The target is ribose 5-phosphate isomerase B from Bacillota, an enzyme that interconverts ribose 5-phosphate and ribulose 5-phosphate. The binder is a nanobody, modelled against a site made of a strand and the helices and loops around it.

Target sequence: MRKIGLGADHGGYELKEKIKKYLNEKGYELKDYGTFSKDSVDYPDFAKLVAEGVVNKEVDCGMIFCGTGIGISIAANKVKGIRCANLSDTYSAAKSVEHNNCNMIALGGRTVGEEIAYTIVDAYLSAKFEGGRHQKRVDKIMKIEEE

Starting nanobody: QVQLQESGGGLVQAGGSLRLSCAASGRTFSLLSLGWYRQAPGKEREFVATINFFGKLNYADSVKGRFTISRDNAKNTVYLQMNSLKPEDTAVYYCAALVGALVVSRPLRESEMDYWGQGTQVTVSS

On the target, the strand carries L30, K31 and D32. Helices supply K20, N24, L49, E52, G53 and N56, and loops add Y33, F36 and E58. All structures and effects on binding here come from computation, not experiment. Mutations are always in the nanobody, and each variant is compared with its parent sequence, the best design so far.

## Variant 1: A101V

A101 in CDR3 makes a backbone-to-backbone hydrogen bond with target D32 and rests against target F36. If A101V goes ahead, the parent sequence is predicted to be outperformed. Valine keeps both contacts, and its larger nonpolar side chain probably covers the aromatic ring better. A101V is carried forward.

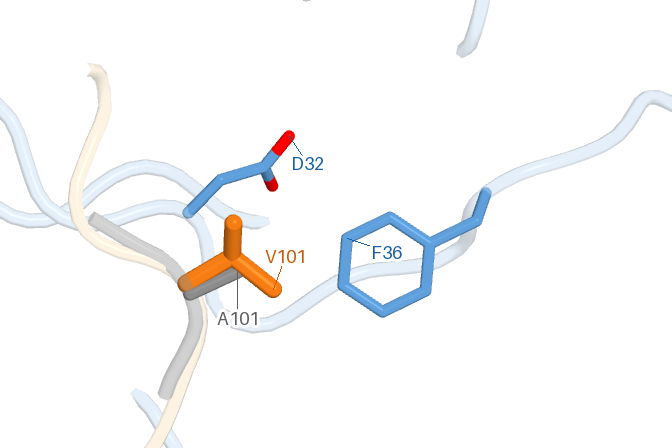
A101V beside target D32 and F36, with the old side chain gray, the new one orange and target residues blue. In every panel, a dashed line is a polar contact in that particular model; the text follows the consensus of the predictions, so the two can differ.

## Variant 2: R27L

R27 in CDR1 forms salt bridges with target E52 and E58 and a hydrogen bond to the backbone of target L49. With R27L, predicted binding weakens sharply, and the parent stays. No reliable bound structure emerges. Leucine has neither a charge nor a side-chain hydrogen-bond donor, so it presumably cannot hold this acidic patch.

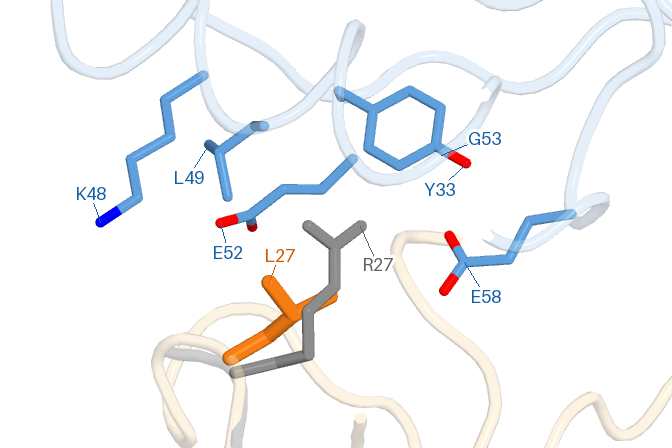
R27L laid onto the parent's pose, near target L49, E52 and E58.

## Variant 3: D114W

D114 in CDR3 pairs with target K31 while lying close to the like charge of target E58. The D114W variant is predicted to bind far worse and is dropped. Its placement is uncertain, but losing the salt bridge and adding a bulky ring likely cost more than any relief from repulsion gains.

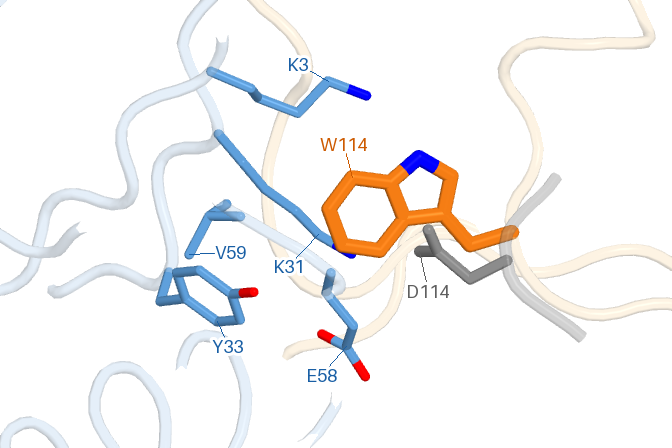
D114W with target K3, K31, Y33, E58 and V59.

## Variant 4: R27W+T28R+D114L+Y115F

R27 bridges target E52 and E58, T28 has no lasting contact, D114 pairs with target K31, and Y115 lies against target E58 and hydrogen-bonds to it. The prediction marks this variant as probably a much worse binder, so the parent stands. The model finds no dependable arrangement. Removing the polar groups at 27, 114 and 115 together is a plausible cause, though their shares cannot be separated.

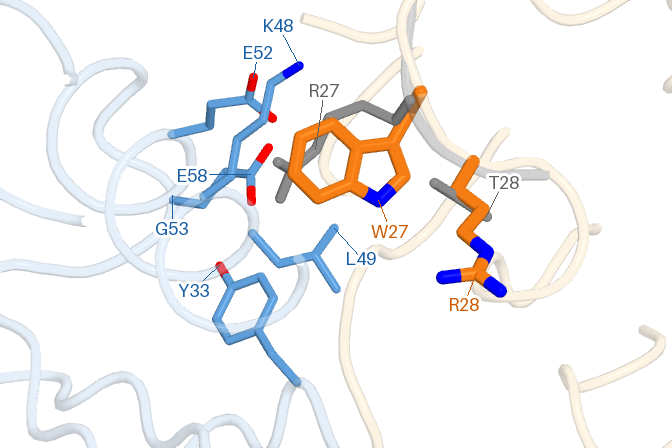
R27W+T28R laid onto the parent's pose, near target K48, L49, E52 and E58.

## Variant 5: T28P+L31N+V101T+E110P

Binder L31 touches target L49, and V101 meets target D32 and F36; T28 and E110 have no steady partners. The combined change seems to hurt predicted binding badly and is discarded. The new contacts cannot be read with confidence. Asparagine and threonine bring polar groups to nonpolar contacts, and the prolines may also distort CDR1 and CDR3.

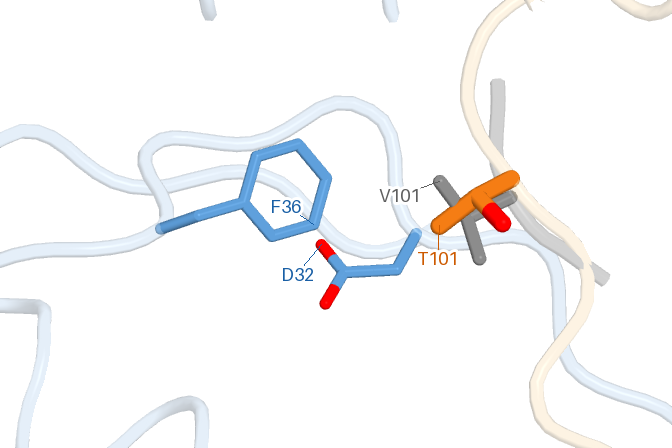
V101T beside target D32 and F36.

## Variant 6: F53Y+V103I+E112D

F53 in CDR2 leans on target F36. V103 sits against target K20 and L30 and shares a backbone hydrogen bond with the latter, while E112 has no regular contact. With these mutations in place, the parent sequence is expected to be surpassed.

Y53 and I103 keep the same partners, binder D114 now touches target E58, and D112 comes near the like charge of target E29. Slightly larger side chains may fill the interface better, but the contacts do not clearly explain the gain. All three mutations carry forward.

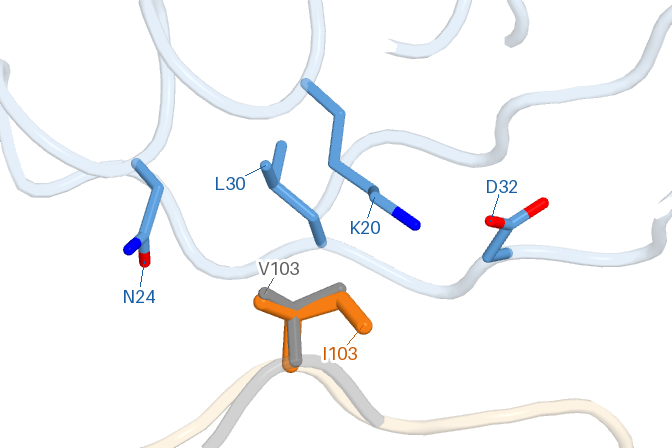
V103I among target K20, N24, L30 and D32.

## Variant 7: R27Y+Y53I+R106D

R27 holds target E52 and E58, Y53 contacts target F36, and R106 in CDR3 forms a salt bridge with target E29. With R27Y+Y53I+R106D, computed binding falls steeply, and the parent is retained. No trustworthy complex results. Both arginines leave acidic partners behind, and one becomes an acid itself, which could account for the loss whatever Y53I does.

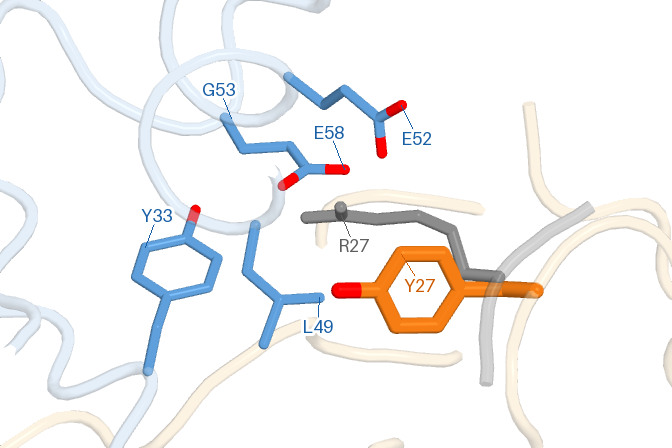
R27Y near target Y33, L49, E52 and E58.

## Variant 8: Y53I+Y115N

Y53 rests on target F36, and Y115 both touches and hydrogen-bonds to target E58. The Y53I+Y115N variant is predicted to bind better and becomes the parent sequence.

I53 stays on F36, while N115 makes no lasting contact. Elsewhere, binder F54 reaches target F36, binder L31 reaches target Y33 and binder L102 reaches target K3, and D112 is no longer close to target E29. The wider nonpolar contact may outweigh the lost hydrogen bond, although neither mutation is tested alone.

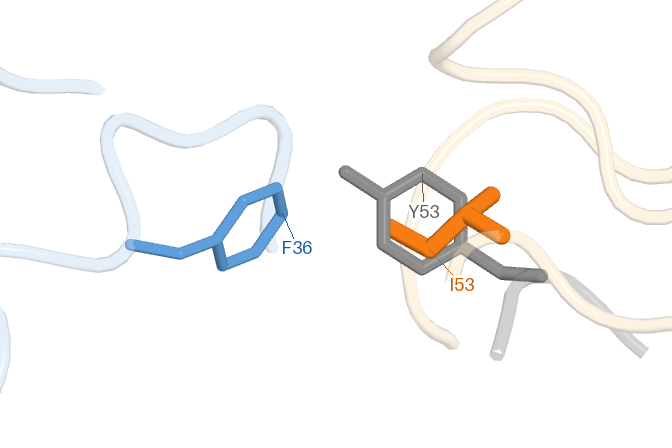
Y53I beside target F36.

## Variant 9: R27Y+G100P

R27 engages target L49, E52 and E58, whereas G100 in CDR3 only grazes target D32. This pair is computed to be a much poorer binder and is set aside. Its binding mode is unresolved. Tyrosine cannot replace the salt bridges, and proline may strain the stretch of CDR3 that bonds to the target strand.

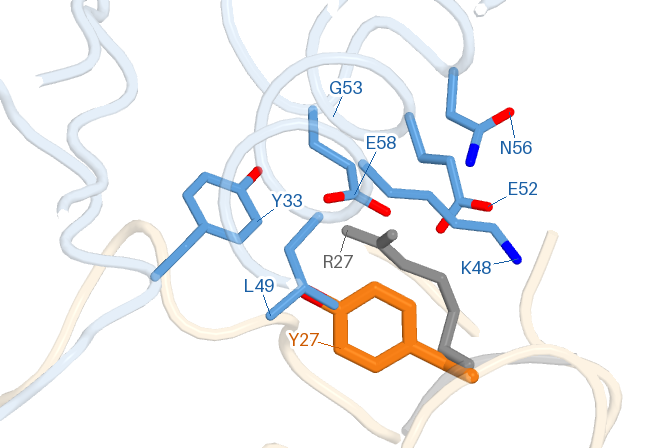
R27Y laid onto the parent's pose, near target L49, E52, N56 and E58.

## Variant 10: V99A+I103V+D114E+N115Y

V99 hydrogen-bonds through its backbone to target K31 and touches target Y33 and E58. I103 lies against target K20, N24 and L30, D114 pairs with target K31, and N115 has no steady partner. The change seems to help predicted binding, and all four mutations are kept, returning 103 and 115 to their starting residues.

A99 keeps the backbone bond but gives up the side-chain contacts, and V103 preserves those of isoleucine. E114 retains the salt bridge and touches E58 despite their like charges, while Y115 regains its hold on E58. Binder L102 leaves target K3, and binder V104 and R106 leave target E29. The restored tyrosine and longer acid may outweigh these losses, but the gain belongs to the set.

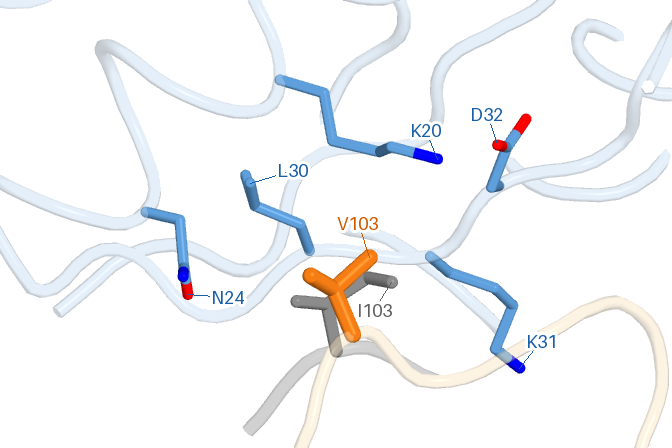
I103V among target K20, N24, L30, K31 and D32.

## Variant 11: L31I+I53D+A99G+V101G

Binder L31 contacts target Y33 and L49, I53 and V101 both touch target F36, and the backbones of A99 and V101 bond to the target strand. If these mutations are made, the parent sequence is predicted to remain the better binder by far. The variant has no well-defined position on the target. Aspartate probably suits F36 poorly, and the glycines remove nonpolar surface and may loosen CDR3.

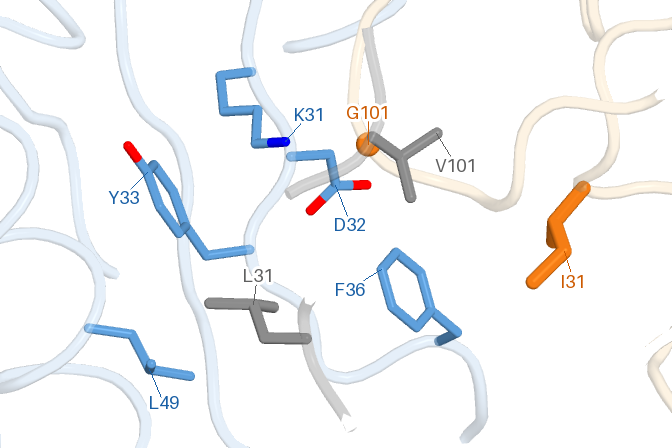
V101G+L31I with target K31, D32, Y33, F36 and L49.

## Variant 12: L98I

L98 in CDR3 just brushes target K31. With L98I, predicted binding holds about steady. Isoleucine settles more fully against K31, but exchanging similar nonpolar side chains here apparently adds little. The parent keeps L98.

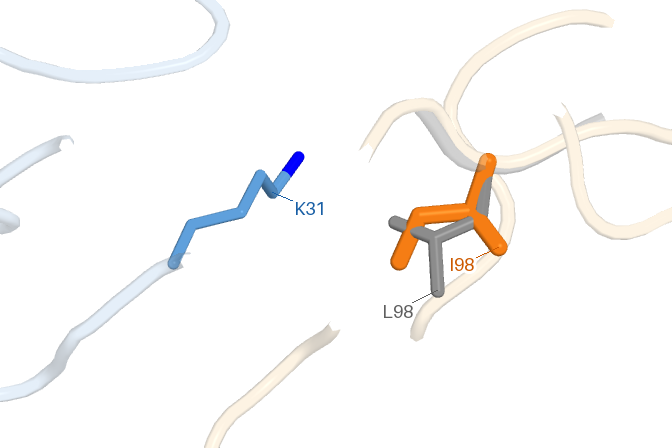
L98I beside target K31.

## Variant 13: Y115H

Y115 lies along target E58 and hydrogen-bonds to it. The Y115H variant binds worse in the model, so tyrosine stays. Histidine makes only glancing contact with E58, probably because it is too short to reach where the tyrosine hydroxyl does. This single mutation supports a useful role for Y115 in this parent, even though variant 8 advances without it.

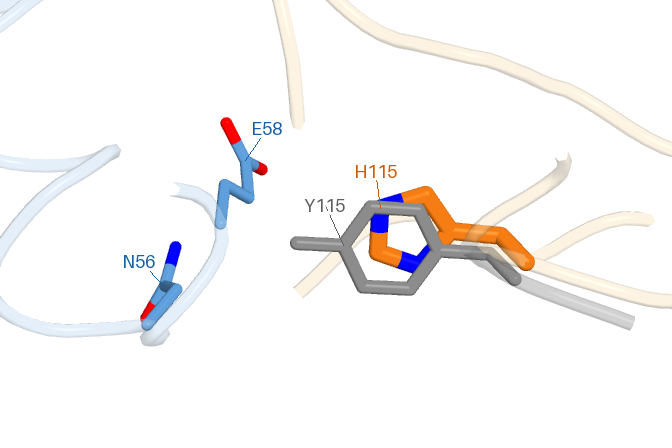
Y115H near target N56 and E58.

## Variant 14: G100I+V101N+E114D

G100 skims target K31, D32 and Y33, V101 meets target D32 and F36, and E114 pairs with target K31 beside target E58. The calculation points to a far worse binder, and the parent is unchanged. No convincing docked structure appears. Since earlier parents tolerate D114, crowding at 100 or a polar amide against F36 is the likelier cause.

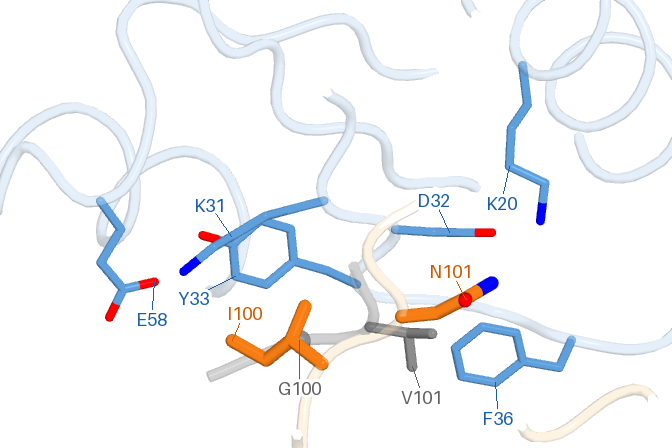
V101N+G100I near target K31, D32, Y33 and F36.

## Variant 15: L98V+G100R+Y115N

L98 and G100 lightly touch target K31, G100 also skirts target D32 and Y33, and Y115 bonds to target E58. The change seems to hurt modelled binding severely and is not kept. The interface is too uncertain to inspect. N115 appears in an earlier parent and L98V is conservative, so suspicion falls on a large, positive arginine replacing glycine beside target K31.

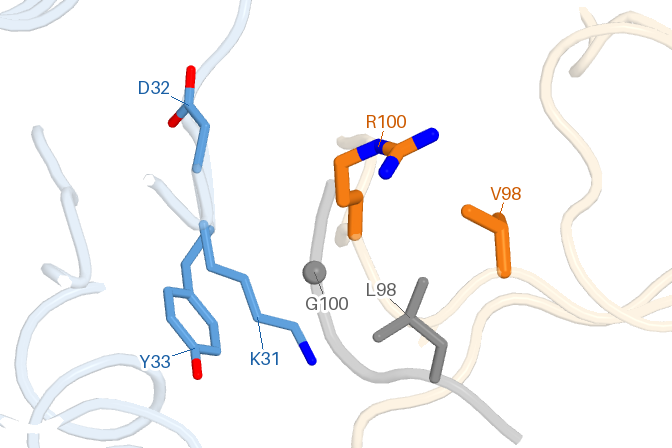
G100R+L98V with target K31, D32 and Y33.

## Variant 16: L57T+A99L+V101E+S105R

A99 bonds through its backbone to target K31, and V101 contacts target D32 and F36. L57 in CDR2 and S105 in CDR3 have no persistent partners. If this set goes ahead, the parent sequence is expected to be much the stronger binder, so it stays.

L99 touches target Y33 but loses the backbone bond. E101 keeps its predecessor's contacts and gains a salt bridge with target K20, yet puts a negative charge beside D32. R105 bonds to the backbone of target N24, and T57 remains unengaged. Binder L31 gains target F36 and F46, and binder V104 gains target E29, but R27 loses its bond to L49, its close fit against E52 and its salt bridge with E58. The new contacts probably fail to repay the disruption at 27 and 99.

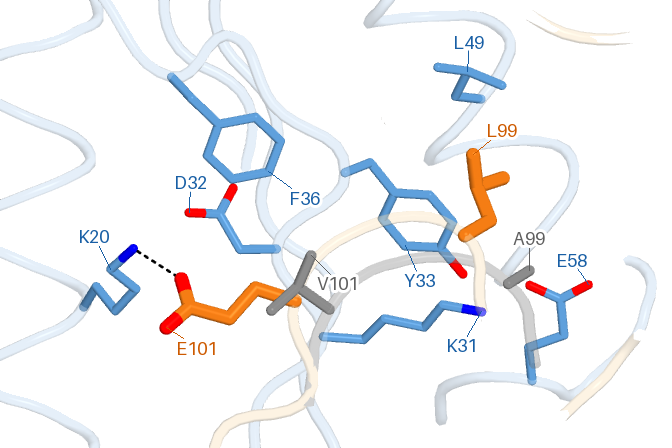
V101E+A99L near target K20, K31, D32, Y33 and F36.

## Final design

The best design is variant 10, predicted to bind far better than the start. It differs from the start by F53I+V99A+A101V+E112D+D114E.

Final nanobody: QVQLQESGGGLVQAGGSLRLSCAASGRTFSLLSLGWYRQAPGKEREFVATINIFGKLNYADSVKGRFTISRDNAKNTVYLQMNSLKPEDTAVYYCAALAGVLVVSRPLRESDMEYWGQGTQVTVSS

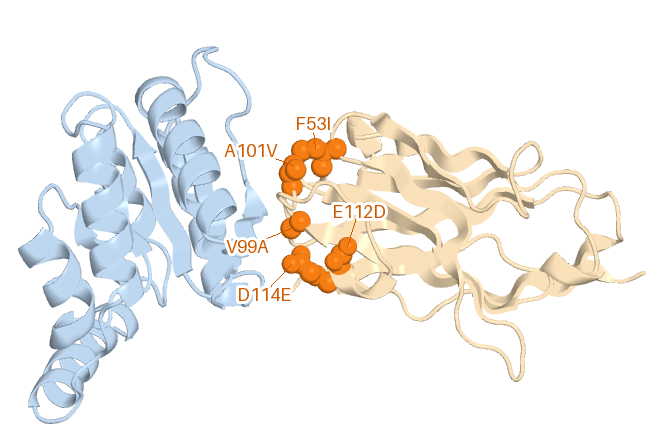
The whole final complex, with the target pale blue, the binder pale orange and side chains that differ from the start as orange spheres.

## What the target wants

The predictions favor complementary polar groups on the binder: arginine at 27 for target E52 and E58, an acid at 114 for target K31, and tyrosine over histidine at 115 for target E58. They also favor a CDR3 whose backbone bonds to the target strand through 99, 101 and 103, with alanine or valine at 99, glycine at 100, and valine or isoleucine at 103. Target F36 is best surrounded by nonpolar side chains, here I53, F54 and V101, with valine over alanine at 101 the only gain shown in isolation. Binder L31 covers target Y33 and L49.

The predictions argue against replacing R27 or putting a bulky nonpolar residue at 114. Less directly, because the evidence comes from combined mutations, they also disfavor replacing G100 and placing charged or small polar side chains against target F36.